Q: What surface does the nanobody cover on its target, the TseB-like domain-containing protein from Dellaglioa?

The target sequence is MVTAEKEAVTIAKKYANLDKESEFYRYNRDATYFTVAGTTKANKKIYVIVAQKGGKVKVLTQANGKSKNDILTYIWDKKSPSKILNIGLGIYNDVPAWEVSYLNKKKELSYETIQFSDGKVLKSVENI

The starting nanobody is EVQLVESGGGLVQAGGSLRLSCVASGIGANLDSMAWYRQPPGNERDWVATIIDDNTFYADSVKGRFTVSRDNAKNTLYLQMNSLEPEDTATYYCWDLKRNIWGQGTLVTVSS

The two are predicted to dock like this:
Amino acid sequence: MVTAEKEAVTIAKKYANLDKESEFYRYNRDATYFTVAGTTKANKKIYVIVAQKGGKVKVLTQANGKSKNDILTYIWDKKSPSKILNIGLGIYNDVPAWEVSYLNKKKELSYETIQFSDGKVLKSVENI
Amino acid sequence: EVQLVESGGGLVQAGGSLRLSCVASGIGANLDSMAWYRQPPGNERDWVATIIDDNTFYADSVKGRFTVSRDNAKNTLYLQMNSLEPEDTATYYCWDLKRNIWGQGTLVTVSS
Repeated sequence: MVTAEKEAVTIAKKYANLDKESEFYRYNRDATYFTVAGTTKANKKIYVIVAQKGGKVKVLTQANGKSKNDILTYIWDKKSPSKILNIGLGIYNDVPAWEVSYLNKKKELSYETIQFSDGKVLKSVENI
Repeated sequence: EVQLVESGGGLVQAGGSLRLSCVASGIGANLDSMAWYRQPPGNERDWVATIIDDNTFYADSVKGRFTVSRDNAKNTLYLQMNSLEPEDTATYYCWDLKRNIWGQGTLVTVSS
């Protein structure tokens, strides 16, 4: 049985030099991306962003940007969420970006899109 | 898969203290990004405290009284609850933020 996760891992190992996968993320806004976190055989920590349409691959070095925990810390510090629903890494307006979907203090569906490289907030929506 | 089991709940007098534990098990288990929630009787589940790496965050109602911590060697998350009030009565849950996994809960009852 093939899943989106298994397919993304296969692509990452074939085209992006991934050796050992550790985490999987789903990004679903204007376009859908699947991202595999892991290491190369040389023990370099990478993210492999795989576009759902066409299977195009973007490889990031984890150390060159904000980590998942950096993003979660920002959300808790600034948004006081009642629950995190999803965190994904994809491409927003041609740049790598984290997207967090969450319930705010009033339990309203909300989104924050944050640039991978420097943590700049690219889009923020509350109360959808 | 990763499983979370809470313990340490019980009956305590107002002003008393309890320490809750949440043990994580399973392949890939870690405690980097964890939270405590509570569900008072007849109410929704409310946020209590969060620990992400070395950063901690608390709901206003528990600041100064509750402390979240963890022991990575034991794969255990803790919630130290001091100066307990009857309004702290609830079922307490630990939550893994990355995996969206909840424990089964441990009941804390604070008598007046």

A: It covers a helix face and the neighbouring strands and loops. Numbering sequentially along each chain, the binder's CDR2 lies along the target's N69, L72, T73, W76 and D77. CDR3 reaches the target's E23, K68, W76, K83 and I84, while the framework meets its W76, S82 and K107. All structures and binding outcomes here are computed, not measured.

Q: Each variant alters the binder and is compared with the best design so far. What is your verdict on D53->F with F57->V?

A: Strongly unfavourable; predicted binding falls, and no reliable pose emerges. Both positions are in CDR2. D53 hydrogen-bonds to the target's N69, which phenylalanine's side chain cannot do. F57 rests on the target's T73, W76 and D77, a span probably too wide for valine.

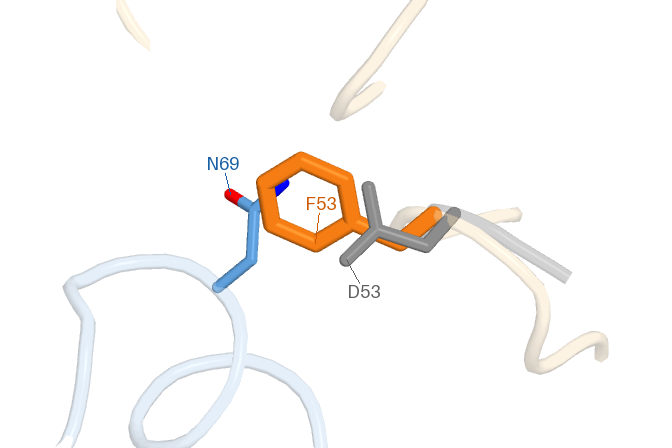
D53->F is overlaid on the earlier pose near the target's N69, with the old side chain gray, the new one orange and target residues blue. In every panel, a dashed line is a polar contact in that particular model; a bond that most other predictions lack is treated as absent in the text.

Q: Does T50->V with N100->D compromise recognition?

A: No, predicted recognition improves, and both changes carry forward. In CDR2, V50 gives up threonine's hydrogen bond to the target's W76 but still touches it. In CDR3, D100 only grazes the target's K83, as asparagine does, though its negative charge may suit that lysine. Framework W47 gains a hydrogen bond to the target's P81 backbone and contact with S82. Neither change can be credited alone.

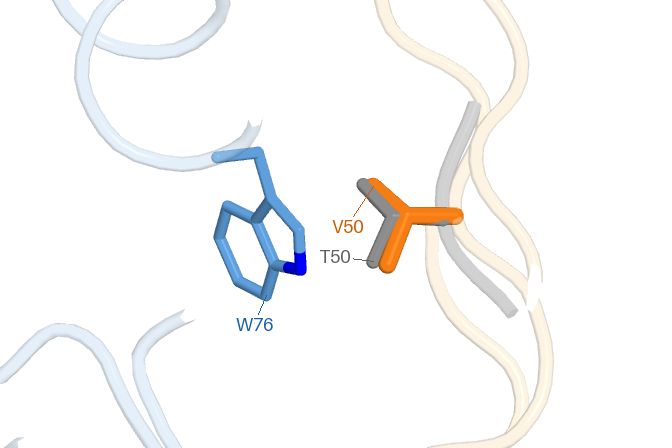
T50->V is shown beside the target's W76.

Q: What would you anticipate from V50->Y with D53->L?

A: A steep predicted decline, with no dependable pose. Tyrosine may be too large for valine's place against the target's W76, and leucine cannot keep aspartate's hydrogen bond to the target's N69.

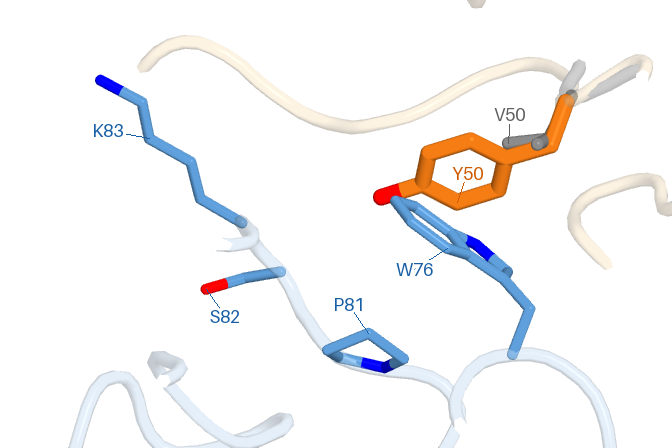
V50->Y is overlaid on the earlier pose near the target's W76, P81, S82 and K83.

Q: How do you judge S33->I with V50->T?

A: Favourable; predicted binding rises, making this the best design so far. In CDR1, I33 trades serine's hydrogen bond to the target's N69 for nonpolar contact, while T50 restores the hydrogen bond to the target's W76. The binder's D32 gains a salt bridge to the target's K68, though it also nears the like-charged E23, and I52 gains contact with W76. The binder's W47 loses its bond to P81, and its K98 leaves K68. The gain may come from this wider adjustment.

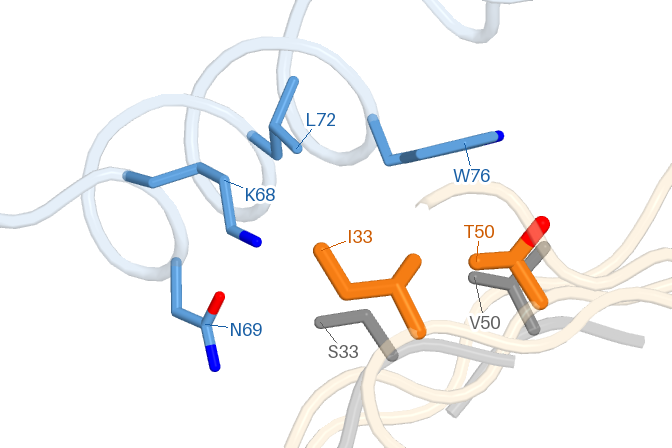
S33->I and V50->T are shown with the target's K68, N69, L72 and W76.

Q: Does recognition suffer with D32->F and I52->K?

A: Yes, severely in the prediction, which finds no convincing pose. Phenylalanine cannot form D32's salt bridge to the target's K68 or its hydrogen bond to N69. Lysine brings charge to where CDR2's I52 nestles against the target's N69, L72 and W76, a largely nonpolar spot.

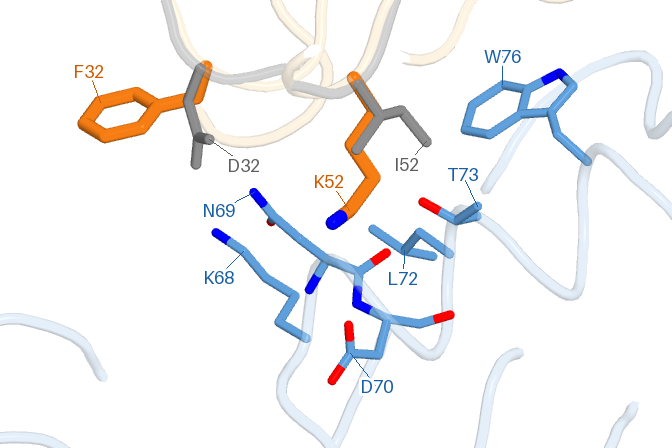
I52->K and D32->F are overlaid on the earlier pose near the target's K68, N69, L72 and W76.

Q: What do you expect from D53->H with D100->Y?

A: A large drop in predicted binding, and the pose is uncertain. Histidine can hydrogen-bond, but may not match aspartate's geometry at the target's N69. In the best design so far, D100 forms a salt bridge with the target's K83, which tyrosine cannot supply.

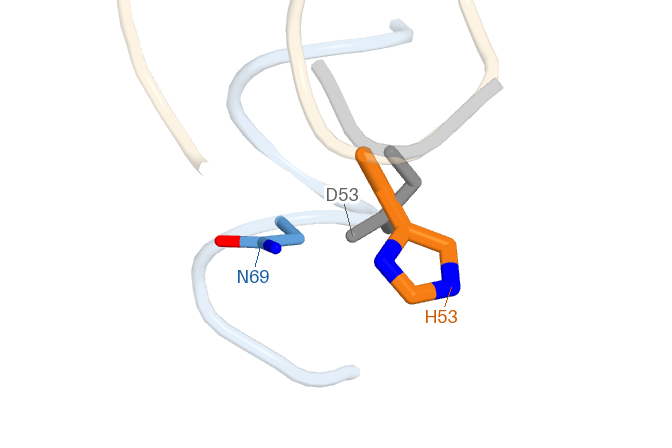
D53->H is overlaid on the earlier pose beside the target's N69.

Q: What is the verdict on D53->L with K98->N?

A: Very unfavourable; modelled binding drops without a trustworthy pose. CDR3's K98 now only brushes the target's E23, so losing D53's hydrogen bond to the target's N69 seems the likelier cause, although the changes are not separated.

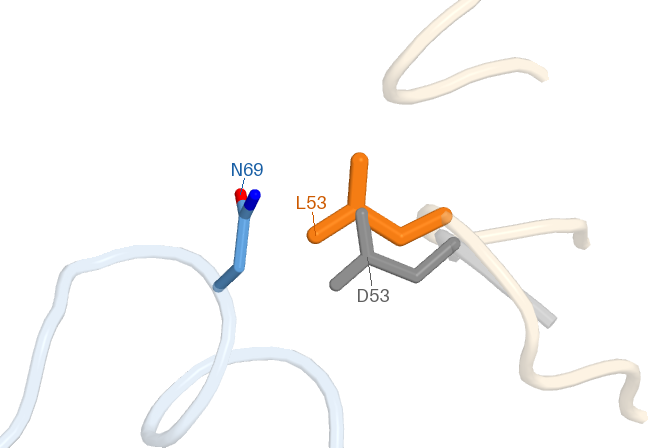
D53->L is shown beside the target's N69.

Q: Is recognition compromised by I33->V with L97->D?

A: Yes, predicted recognition is much poorer. The shorter V33 only skims the target's N69 and L72. CDR3's L97 sits against the target's L72, W76 and I84, whereas aspartate retains just a faint touch on L72, plausibly because charge suits that greasy patch poorly. The binder's T50 also loses its hydrogen bond to W76.

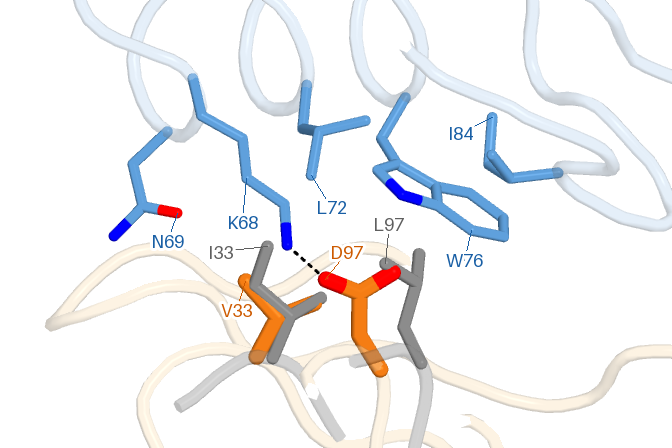
L97->D and I33->V are shown with the target's N69, L72, W76 and I84.

Q: What outcome would F57->K with D100->Y bring?

A: A sharp predicted decline, with no settled pose. Lysine might pair with the target's D77, but lacks the flat ring that F57 lays across T73 and W76. Tyrosine again removes the salt bridge to the target's K83.

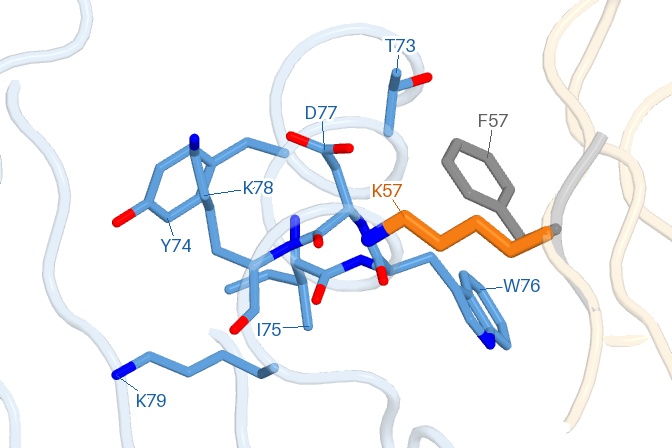
F57->K is overlaid on the earlier pose near the target's T73, W76 and D77.

Q: How would you rate I52->V with D53->G?

A: Unfavourable; predicted binding goes down. V52 keeps contact with the target's N69 and W76 but no longer reaches L72. G53 loses the hydrogen bond and scarcely meets N69. Both changes shorten side chains, which probably loosens CDR2's fit on the helix.

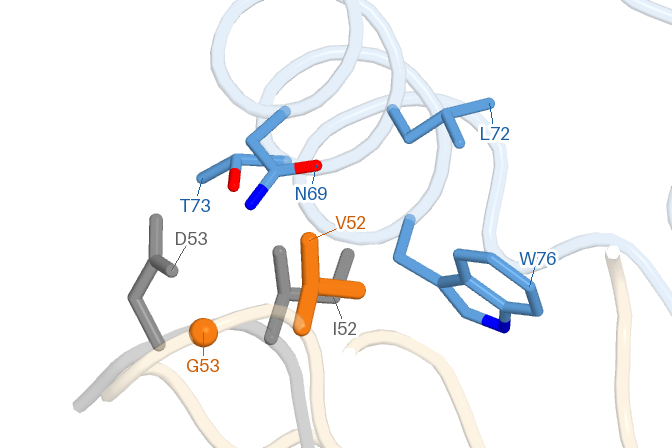
I52->V and D53->G are shown with the target's N69, L72, T73 and W76.

Q: Does D32->E with F57->P impair recognition?

A: Yes, greatly, according to the model. E32 keeps the charge yet makes no lasting target contact, so side-chain length may matter. P57 touches the target's W76 but loses T73 and D77. The binder's W47 and L97 lose contact with the target's S82 and L72 respectively. New contacts from the binder's E44 to K107 and W95 to W76 apparently do not compensate.

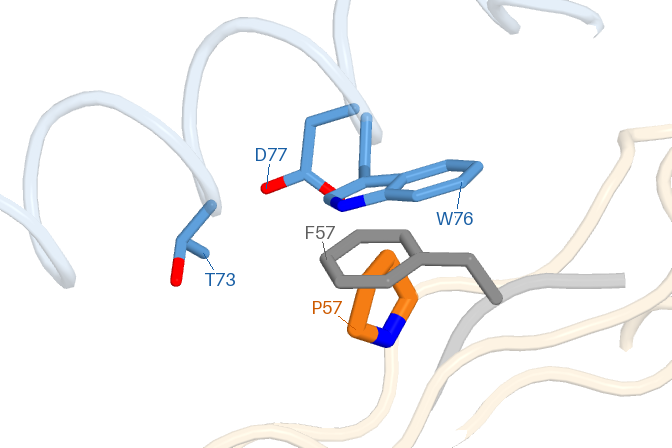
F57->P is shown with the target's T73, W76 and D77.

Q: What do you anticipate for T50->I with N55->H?

A: A large predicted decline. I50 touches the target's W76 without the hydrogen bond, and CDR2's H55 meets the target's T73 as asparagine does. Valine also lacks that bond in an improved variant, so extra bulk shifting the binder may be the better explanation. Consistent with that, the binder's D32 loses its salt bridge to K68, and its R45 loses a backbone hydrogen bond to the target's K107.

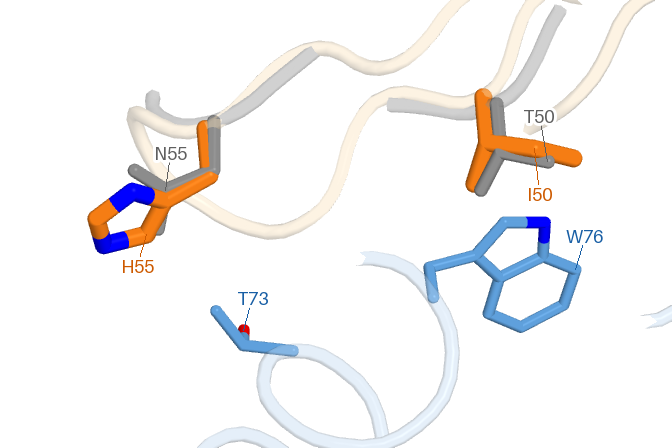
T50->I and N55->H are shown with the target's T73 and W76.

Q: Your verdict on F57->N with L97->V?

A: Strongly unfavourable; predicted binding falls and the placement is unreliable. F57 and L97 both touch the target's W76, and their smaller replacements probably leave it poorly covered.

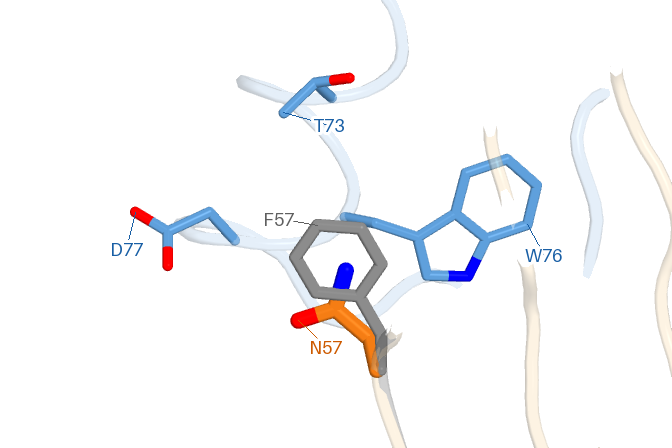
F57->N is overlaid on the earlier pose near the target's T73, W76 and D77.

Q: Does D53->H with K98->R compromise recognition?

A: Yes, the prediction is far worse and offers no credible pose. Arginine preserves the positive charge at a position with only marginal contact to the target's E23. Suspicion therefore falls more on histidine disturbing the hydrogen bond to the target's N69.

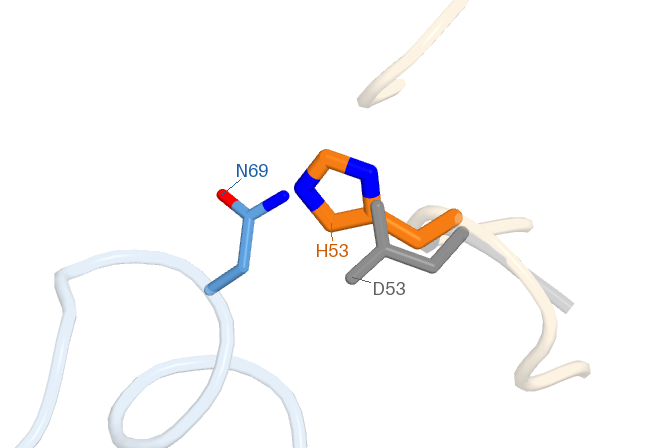
D53->H is overlaid on the earlier pose next to the target's N69.

Q: What would you expect of I33->T with T50->S?

A: A steep fall in modelled binding, with no clear pose. Threonine offers less nonpolar surface to the target's N69, and serine keeps a hydroxyl but drops a methyl beside the target's W76. The contacts do not explain so large an effect, especially as the starting design has serine at 33.

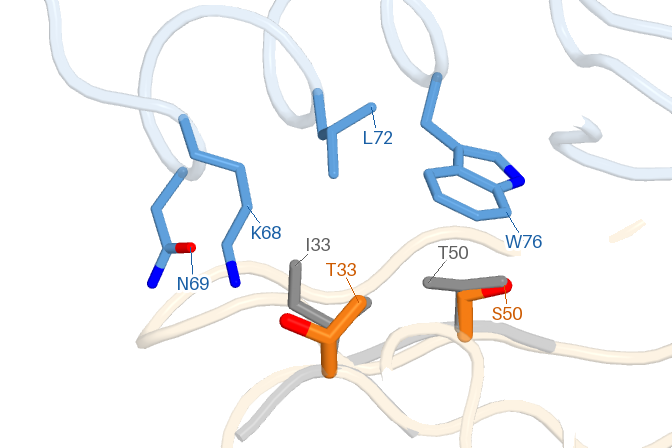
I33->T and T50->S are overlaid on the earlier pose near the target's K68, N69, L72 and W76.

Q: How do you judge I52->G with L97->R?

A: Very unfavourable; predicted binding drops, and the model cannot place the binder with confidence. Glycine removes the side chain lying against the target's N69, L72 and W76. Arginine puts a long, charged group where leucine meets L72, W76 and I84. Both probably disrupt the same nonpolar patch.

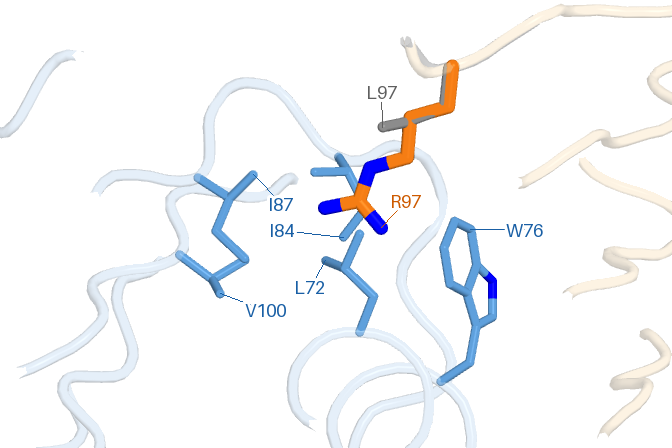
L97->R is overlaid on the earlier pose near the target's L72, W76 and I84.

Q: Which design is best overall?

A: The one reached by S33->I with V50->T. It differs from the start only by S33->I and N100->D, and its predicted binding is far better, with a confidently modelled interface.

Its sequence is EVQLVESGGGLVQAGGSLRLSCVASGIGANLDIMAWYRQPPGNERDWVATIIDDNTFYADSVKGRFTVSRDNAKNTLYLQMNSLEPEDTATYYCWDLKRDIWGQGTLVTVSS

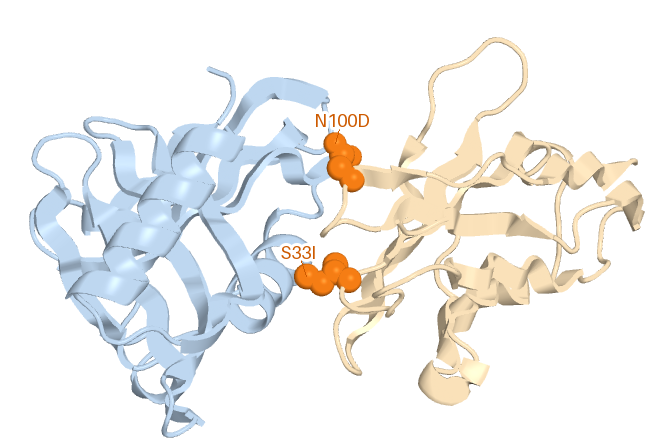
The final complex shows the target in pale blue, the binder in pale orange and the side chains that differ from the start as orange spheres.

Q: What does this target want from a binder?

A: The predictions favour close nonpolar cover of the target's L72, W76 and I84. The binder supplies it with aromatic W47 and F57, aliphatic I52 and L97, and a compact threonine or valine at 50. Beside these, I33 rests on the target's N69, and the binder's short, acidic D53 hydrogen-bonds to it.

Around that core, the predictions favour acids facing the target's lysines: the binder's D32 with K68, D100 with K83, D60 with K105, and E44 and D46 with K107. The framework pairings are not probed by any change.

They argue against replacing the binder's D53 or F57, shrinking or charging 52 and 97, and putting bulky side chains at 50. Since every variant combines two changes, these preferences for single positions remain inferences.